The starting design was a 63-residue minibinder modelled against a nuclear transport factor 2 family protein from Microbacterium. All structures and changes in binding were computed, not measured.

Target sequence: MDAIGREALTGIHQLERELVVRDFIALLNDRAHAELHPFLAENVVYRPSANKRVWGRPAVTRMIAELHEEFDQWTTHLESVAVCGDTVLTEQRLRLRLPGTSTVEVMGFASFRVAGAQISAWNQIHA

Starting design: NYERFVDALTRLIDAMPDEDAGDDASDAERESADVRRERKDILRELRDLLIEQEREARAAASN

In silico complex, binder last:
């Protein structure tokens, strides 16, 4: 396989990693909590902020479901997506609504490490 | 707008328990307590950001 063929395979793998993240975000927005399982590595590490860590697929899935339960809306719109190796970087706009309130927006940034078509690390910052 | 949302979020945060799992807690109970604590911290971070955004928006609107 020549250098052009190797570049095409690299590009396909990067696209696949991007699609894993886009599909994961779409499932979050649909509140499809049971469908999140195949997108998360068993030993996934979620950092919802710089100093906090949640370990493992069951705990991450539970946190997502419990956060969604309190909010009438919690949706993430991907403004920009870039892939660097096994990492997908996202610029995000979050739309949040609590019962009895209007929607507010929060900017966010997150990195996702993708291994074997599963997210193995998810680092989130809100801005 | 921001003020009503921040008030609602503050009430939600204040209603959440702060207590850690007890010394005799199982691994599952400790993990659940950790998840609840991390959730509360996410909500505090969002509240603080929205308070800052409201201040900035008021400053911009003063002109």
């Amino acid at each position: 396989m020549d250098a052009i063929g190797r570049e095409a395979l690299t590009g396909i793998h990067q696209l696949e990693r991007e699609l894993v993240v886009r599909d994961f975000i779409a499932l979050l927005n649909d509140r499809a909590h049971a469908e999140l399982h195949p997108f998360l590595a068993e030993n996934v590490v979620y950092r919802p902020s710089a100093n906090k860590r949640v370990w493992g697929r069951p705990a991450v899935t539970r946190m997502i479901a419990e956060l969604h339960e309190e909010f009438d809306q919690w949706t993430t719109h991907l403004e920009s997506v870039a892939v660097c190796g096994d990492t997908v970087l996202t610029e995000q706009r979050l739309r949040l609504r609590l019962p009895g309130t209007s929607t507010v927006e929060v900017m966010g940034f997150a990195s996702f490490r993708v291994a074997g078509a599963q997210i193995s690390a998810w680092n989130q910052i809100h801005a | 707008n921001y003020e009503r949302f921040v008030d609602a979020l503050t009430r939600l945060i204040d209603a959440m328990p702060d207590e850690d799992a007890g010394d005799d807690a199982s691994d599952a109970e400790r993990e659940s307590a950790d998840v609840r604590r991390e959730r509360k911290d996410i909500l505090r971070e969002l509240r603080d950001l929205l308070i800052e955004q409201e201040r900035e928006a008021r400053a911009a609107a003063s002109n």

Two binder helices lay against the target. On the first, Phe5, Ala8 and Leu9 gathered around target Leu98. The second ran from target Ala59 and Arg62 to His126 and Ala127, presenting a hydrophobic stripe of Val35, Ile42, Leu43, Leu46, Leu49 and Leu50. Beside this stripe, binder Arg39 and Asp41 formed salt bridges with target Glu66 and Lys52, respectively. Each variant was made from, and compared with, the best design up to that point, termed the working design.

## Design 1: L49F

Binder Leu49, on the second helix, rested against target His126 and Ala127. With phenylalanine in its place, predicted binding was greatly reduced, and the edit was not kept. The binder could not be placed reliably, so a poor fit of the larger, rigid ring is only an inference.

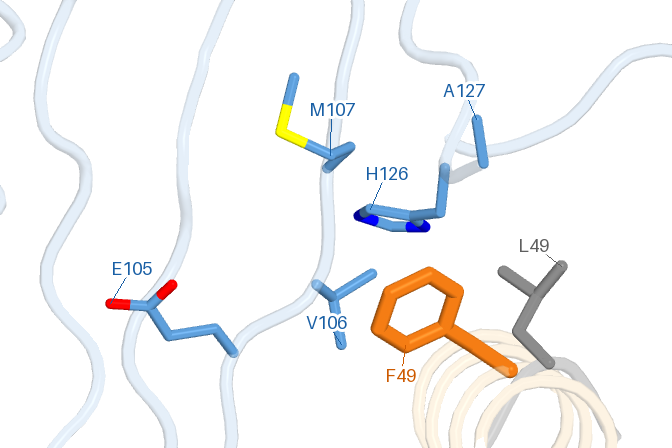
L49F overlaid on the working design's pose, with the old side chain gray, the new one orange and target residues, including His126 and Ala127, blue. Dashes in these pictures mark polar contacts in a single prediction; some don't hold up in repeat predictions, and the text doesn't count them.

## Design 2: E31M and E38H

On the second helix, Glu31 touched target Ala59, and Glu38 touched target Lys52, Val54 and Met63. Predicted binding was essentially unchanged, and the working design stayed as it was. Met31 reached target Pro58 as well as Ala59, while His38 kept the glutamate's neighbours, suggesting that neither negative charge was essential.

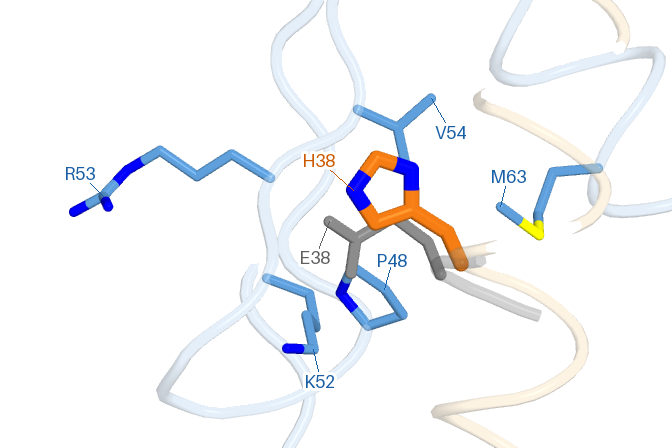
E38H beside target Lys52, Val54 and Met63.

## Design 3: I42L

Binder Ile42, midway along the hydrophobic stripe, contacted target Pro48 and Met63. The leucine variant was predicted to bind better and became the working design.

Leu42 kept both partners and added target Leu67 and Trp74. Leucine branches farther from the backbone than isoleucine, which probably let the same volume reach deeper into this hydrophobic patch. Binder Leu43 also met Trp74, and binder Glu45 gained a hydrogen bond to target Ser49. Binder Ser32, Glu38 and Leu46 lost interactions with target Arg62, Met63 and Leu96, respectively.

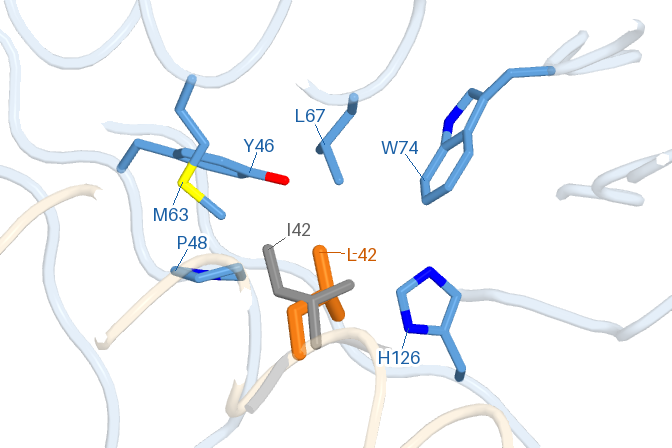
I42L among target Pro48, Met63, Leu67 and Trp74.

## Design 4: V35F and D41Q

Binder Val35 sat against target Ala59 and Met63, while Asp41 paired with target Lys52. The modelled interface deteriorated sharply, and both edits were dropped. Phe35 lay across target Arg62, Met63 and Glu66, and Gln41 touched Lys52 without a salt bridge. Binder Leu42 lost target Met63 and Trp74. Displacement by the ring, the missing charge pair or both could have been responsible.

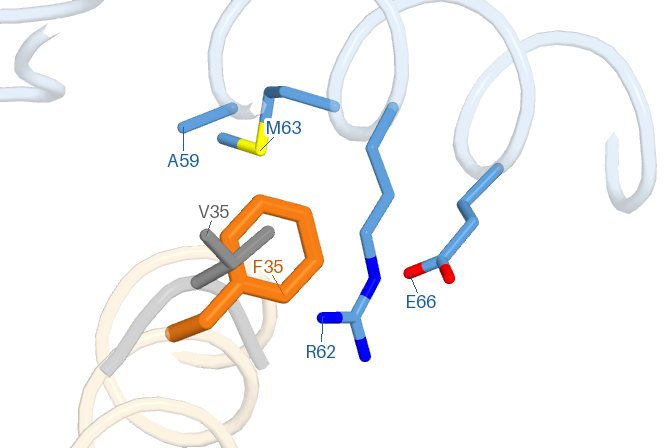
V35F near target Ala59, Arg62, Met63 and Glu66.

## Design 5: E38F and D41R

These edits replaced two acidic binder residues: Glu38, which touched target Lys52 and Val54, and Asp41, the lysine's salt-bridge partner. The pair was predicted to impair binding and was not retained. Phe38 contacted target Lys52 and Arg53, while Arg41 brought a positive charge close to the lysine. Repulsion was a plausible cause, although neither edit was tested alone.

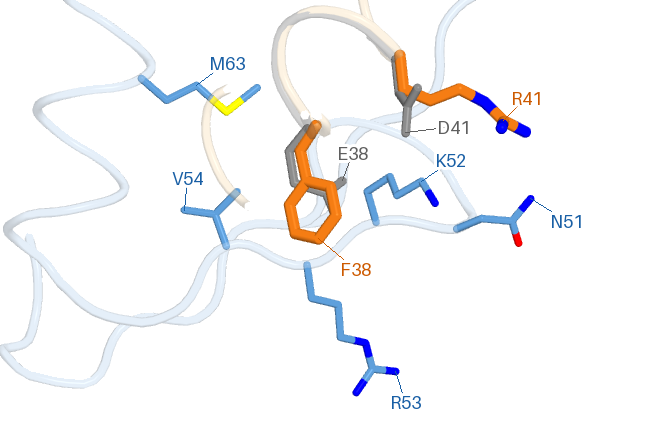
E38F and D41R around target Lys52, Arg53 and Val54.

## Design 6: R4P and E38R

Arg4, on the first helix, hydrogen-bonded to the backbone of target Gly100, and binder Glu38 lay against target Lys52 and Val54. This design was predicted to bind far worse and was set aside. No dependable arrangement of the complex emerged. Proline may have disturbed the helix, and Arg38 may have been repelled by Lys52.

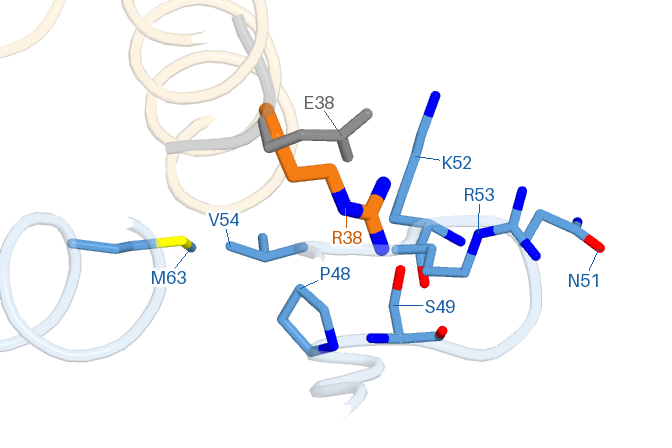
E38R overlaid on the working design's pose, near target Lys52 and Val54.

## Design 7: L9E and L49Y

One leucine was replaced on each binder helix: Leu9, which touched target Leu98, and Leu49, which touched target His126 and Ala127. Predicted binding was severely reduced, so both leucines stayed. The new contacts were uncertain. A carboxylate would be expected to suit Leu98 poorly, and tyrosine again put a bulky ring at position 49.

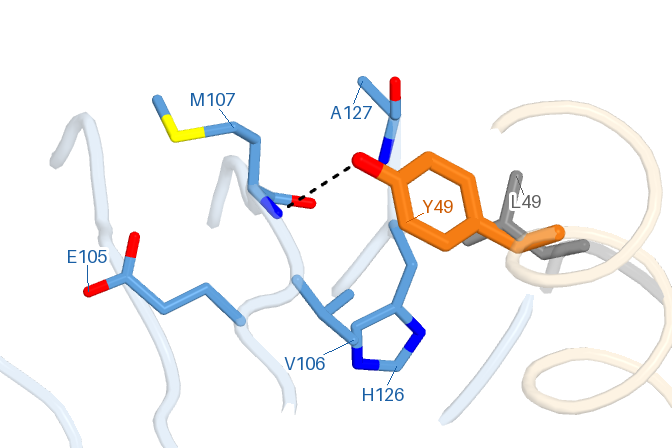
L49Y with target Val106, His126 and Ala127.

## Design 8: L42R and E45R

Binder Leu42 occupied the patch formed by target Pro48, Met63, Leu67 and Trp74, and binder Glu45 hydrogen-bonded to target Ser49. The two arginines were predicted to impair binding greatly and were discarded. The binder's position was unresolved, but burying a charge at position 42 would probably be costly, and the charge reversal at 45 may have contributed.

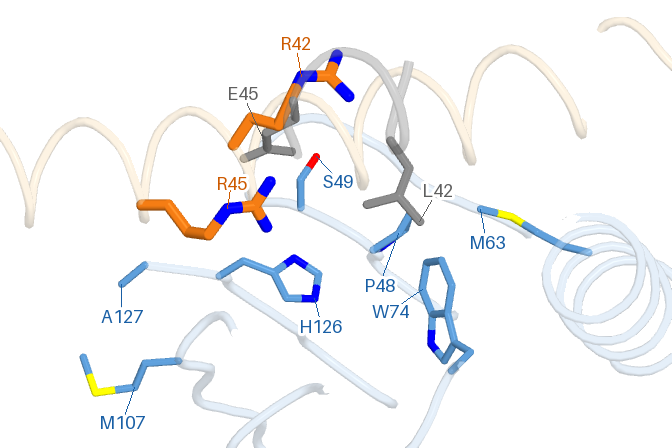
L42R and E45R overlaid on the working design's pose, near target Pro48, Ser49 and Trp74.

## Design 9: Y2I and L46F

Tyr2, on the first helix, only grazed target Val104 and Glu105, whereas binder Leu46 pressed against target Trp74 and His126. The modelled interface deteriorated markedly, and neither edit was carried forward. There was no trustworthy model of the new contacts. Crowding of Phe46 against the target's rings was one possibility, though an effect of Ile2 could not be excluded.

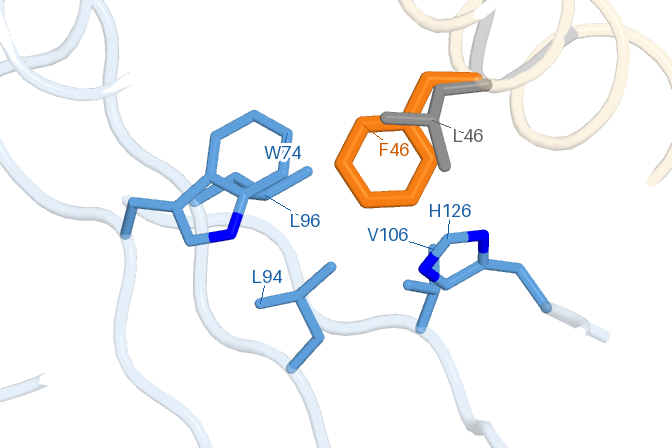
L46F overlaid on the working design's pose, among target Trp74, Leu96 and His126.

## Design 10: L42V and E45T

Shorter side chains replaced binder Leu42, in the patch around target Met63 and Trp74, and Glu45, the partner of target Ser49. The variant was predicted to bind much worse and was not kept. Its placement was uncertain. Valine and threonine may have fallen short of those partners, and both branch next to the backbone, which tends to disfavor a helix.

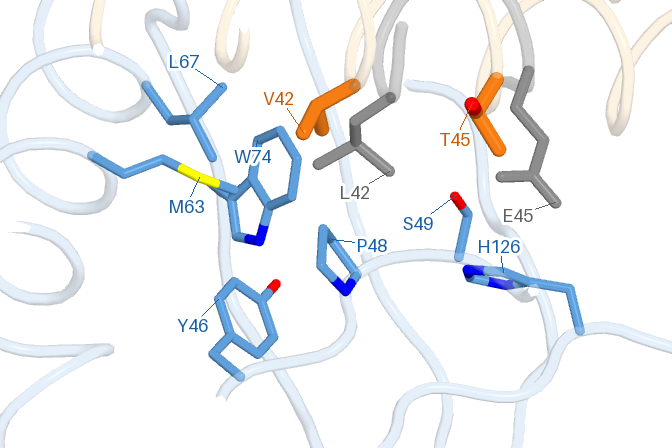
L42V and E45T with target Ser49, Met63, Leu67 and Trp74.

## Design 11: L12H and R39N

Leu12, on the first helix, touched target Glu70. Arg39, on the second, contacted target Leu67 and formed a salt bridge with Glu66. Predicted binding was strongly reduced, and the working design was retained.

His12 hydrogen-bonded to Glu70, and Asn39 to the backbone of target Met63. However, binder Leu42 lost target Met63 and Trp74, and binder Glu38 lost target Val54. The new hydrogen bonds may not have repaid the lost packing, but the edits' separate effects were unknown.

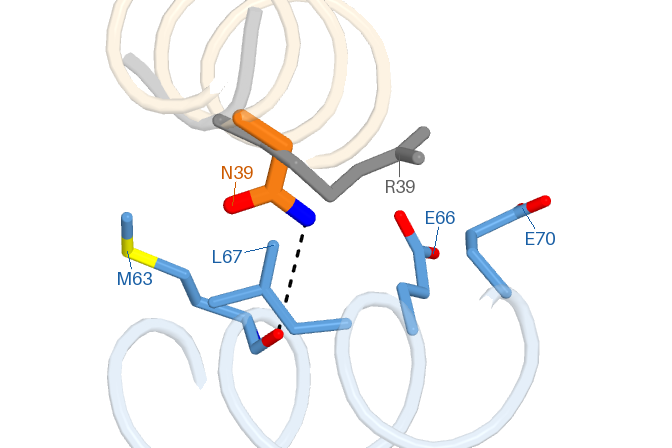
R39N beside target Met63, Glu66 and Leu67.

## Design 12: A8G and Q53M

Binder Ala8 rested on target Leu98, while Gln53, late in the second helix, brushed target Glu105 and Ala127. Together the edits were predicted to impair binding, and they were dropped. Gly8 scarcely reached Leu98, and Met53 made only glancing contact with target Glu105 and Val106. Losing the alanine methyl group may have cost both packing and helix stability.

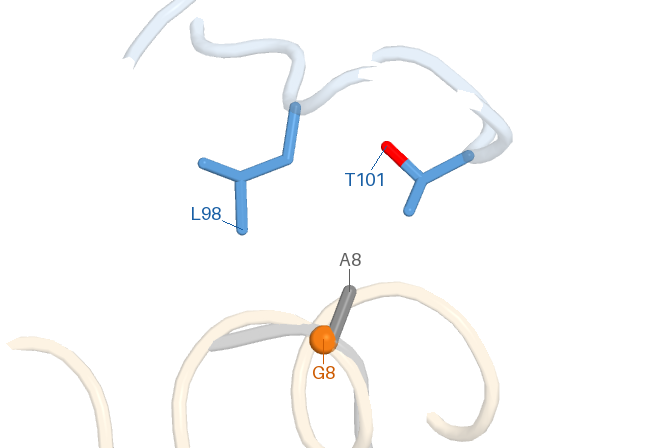
A8G near target Leu98 and Thr101.

## Design 13: L43M

Binder Leu43 nestled against target Leu67, Phe71 and Trp74. Methionine reduced predicted binding, so leucine was kept. The binder adopted a different pose, in which Met43 touched target Glu70 instead. The compact, branched leucine probably fitted this hydrophobic cluster better than a longer, more flexible chain.

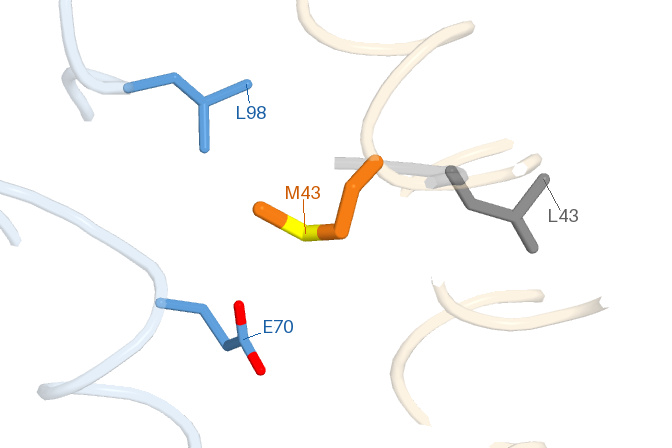
L43M near target Glu70 and Leu98, with the previous binder overlaid on the variant's pose.

## Design 14: R39N and L42W

Binder Arg39 paired with target Glu66, and Leu42, a turn away, contacted target Pro48, Met63, Leu67 and Trp74. With both replaced, the modelled interface deteriorated severely, and the design was set aside. No reliable binding geometry was obtained. Tryptophan, though hydrophobic, may have been too large for the space that leucine filled.

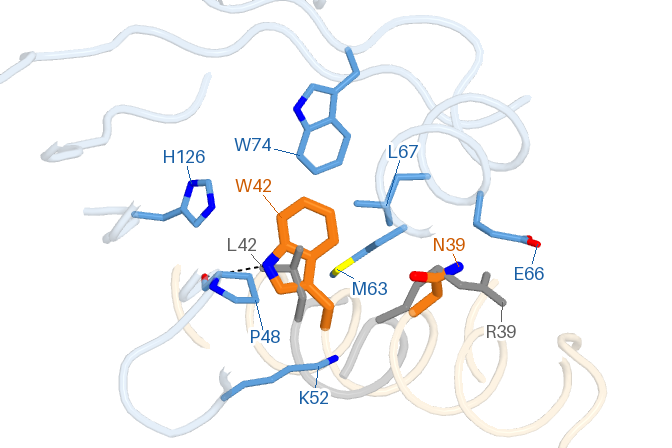
L42W and R39N with target Met63, Glu66, Leu67 and Trp74.

## Design 15: L42K and L49K

Lysine replaced both binder Leu42, in the patch around target Trp74, and Leu49, next to target His126 and Ala127. This design was predicted to bind far worse and was discarded. Its contacts could not be assigned with confidence, but charged groups would probably be poorly accommodated at two sites of nonpolar packing.

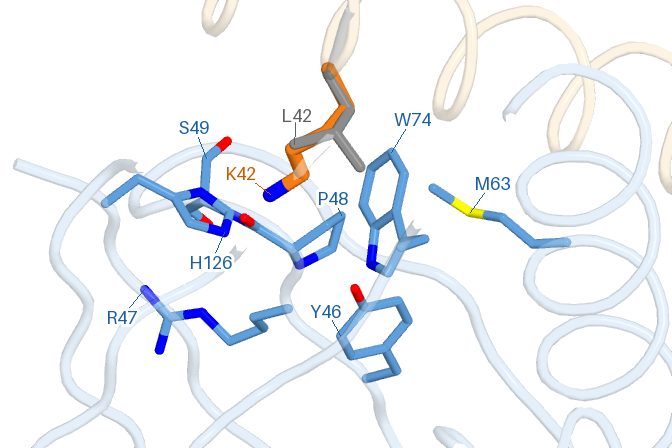
L42K overlaid on the working design's pose, near target Pro48, Met63 and Trp74.

## Design 16: Y2N and S32E

Both binder positions lay at the rim, where Tyr2 skimmed target Val104 and Glu105, and Ser32 skimmed target Arg62. Predicted binding was improved, and this became the working design.

Asn2 settled against Val104, while Glu32 still made only marginal contact with Arg62. Binder Val35 gained contact with Arg62, and binder Glu38 regained target Met63. A closer fit at position 2 or attraction between Glu32 and Arg62 could have helped, but neither edit was isolated.

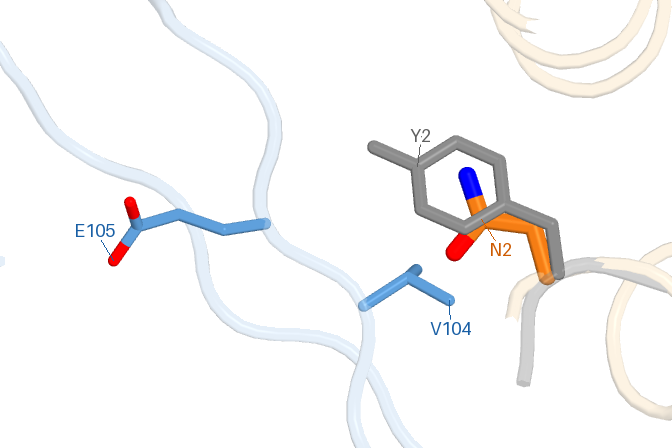
Y2N beside target Val104 and Glu105.

## Design 17: N2F and L49F

Phenylalanine replaced binder Asn2, which touched target Val104, and Leu49, which touched target His126 and Ala127. The combination was predicted to impair binding heavily and was not kept. Phe2 found no consistent partner. Phe49 retained the leucine's neighbours, but the salt bridge from binder Asp41 to target Lys52 was lost, as was contact between binder Phe5 and target Phe71. Given design 1, the ring at position 49 probably contributed.

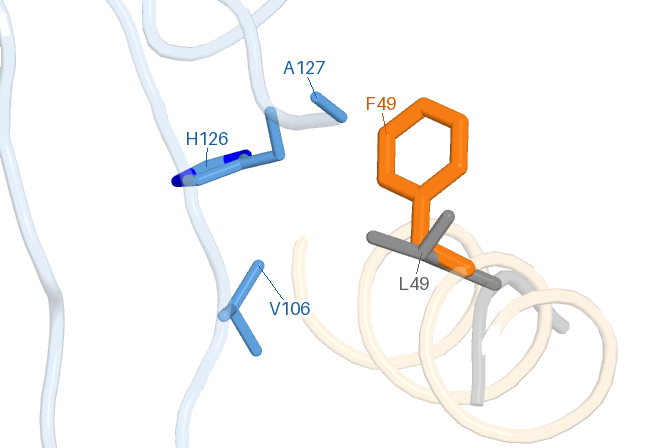
L49F with target Val106, His126 and Ala127.

## Design 18: N1S and R39N

Asn1, at the binder's amino terminus, lightly touched target Ser102, while binder Arg39 contacted target Leu67 and paired with Glu66. The variant was predicted to bind better, and both edits were carried forward.

Ser1 remained peripheral. Asn39 gave up the salt bridge, lay against target Met63 and Leu67, and hydrogen-bonded to the Met63 backbone. Binder Leu12 gained target Phe71, and binder Glu38 formed a salt bridge with target Lys52, although Leu42 lost target Pro48 and Leu67. The short amide may have allowed a more favorable seating. R39N had also appeared in designs 11 and 14, so their losses probably reflected the accompanying edits or the earlier background.

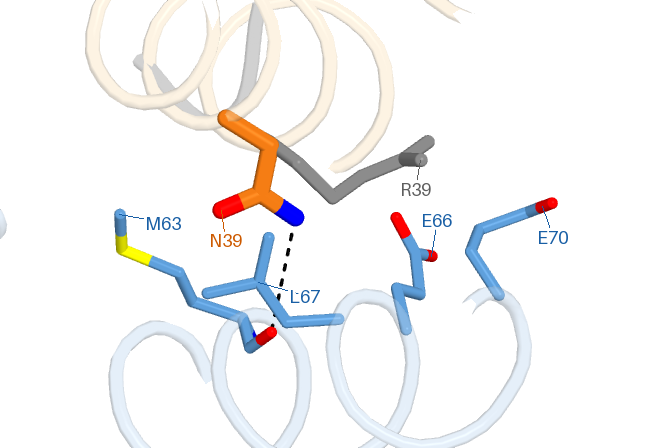
R39N among target Met63, Glu66, Leu67 and Glu70.

## Design 19: R4M and L42D

Binder Arg4 hydrogen-bonded to the backbone of target Gly100, and Leu42 lay against target Met63 and Trp74. Predicted binding was greatly reduced, and the working design stood. The complex could not be modelled with confidence. Aspartate would put a charge in a hydrophobic patch, and the methionine side chain could not donate the arginine's hydrogen bond.

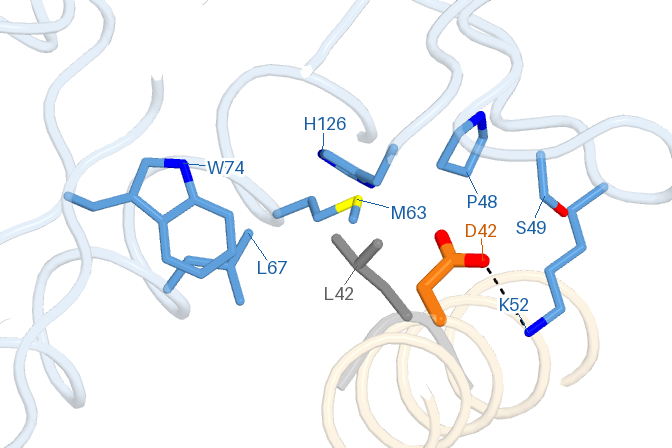
L42D near target Pro48, Met63, Leu67 and Trp74.

## The best design and what the predictions favor

Design 18 was the best overall, carrying N1S, Y2N, S32E, R39N and I42L. It was predicted to bind far better than the starting design, and its interface was modelled with confidence. In the final model, binder Glu32 formed a salt bridge with target Arg62, and binder Gln53 hydrogen-bonded to the backbone of target Ala127.

Final design: SNERFVDALTRLIDAMPDEDAGDDASDAEREEADVRRENKDLLRELRDLLIEQEREARAAASN

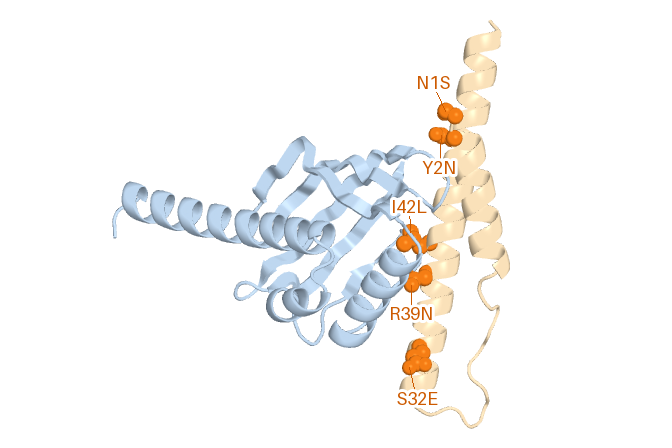
The final complex, with the target pale blue, the binder pale orange and side chains that differ from the start shown as orange spheres.

The predictions favored a core of medium-sized aliphatic side chains on the binder's second helix: Leu42 against target Met63 and Trp74, Leu43 against Leu67, Phe71 and Trp74, and Leu46 and Leu49 against His126. Single edits gave the clearest evidence, with leucine preferred over isoleucine at 42, methionine at 43 and phenylalanine at 49. Binder Val35 extended this surface, and Phe5, Ala8 and Leu9 covered target Leu98, although Phe5 was never varied.

Around that core, the favored design set acidic residues opposite the target's basic ones, with Glu32 facing Arg62, and Glu38 and Asp41 facing Lys52. Binder Arg4 and Asn39 supplied hydrogen bonds to the target backbone, and Glu45 supplied one to target Ser49.

The predictions argued against aromatic rings at binder position 49. Less certainly, because the edits came in pairs, they also disfavored rings at 35 and 46, charged, smaller or much larger residues at 42, positive charge near target Lys52, and proline, glycine or polar replacements for leucine on the contact face of the first helix.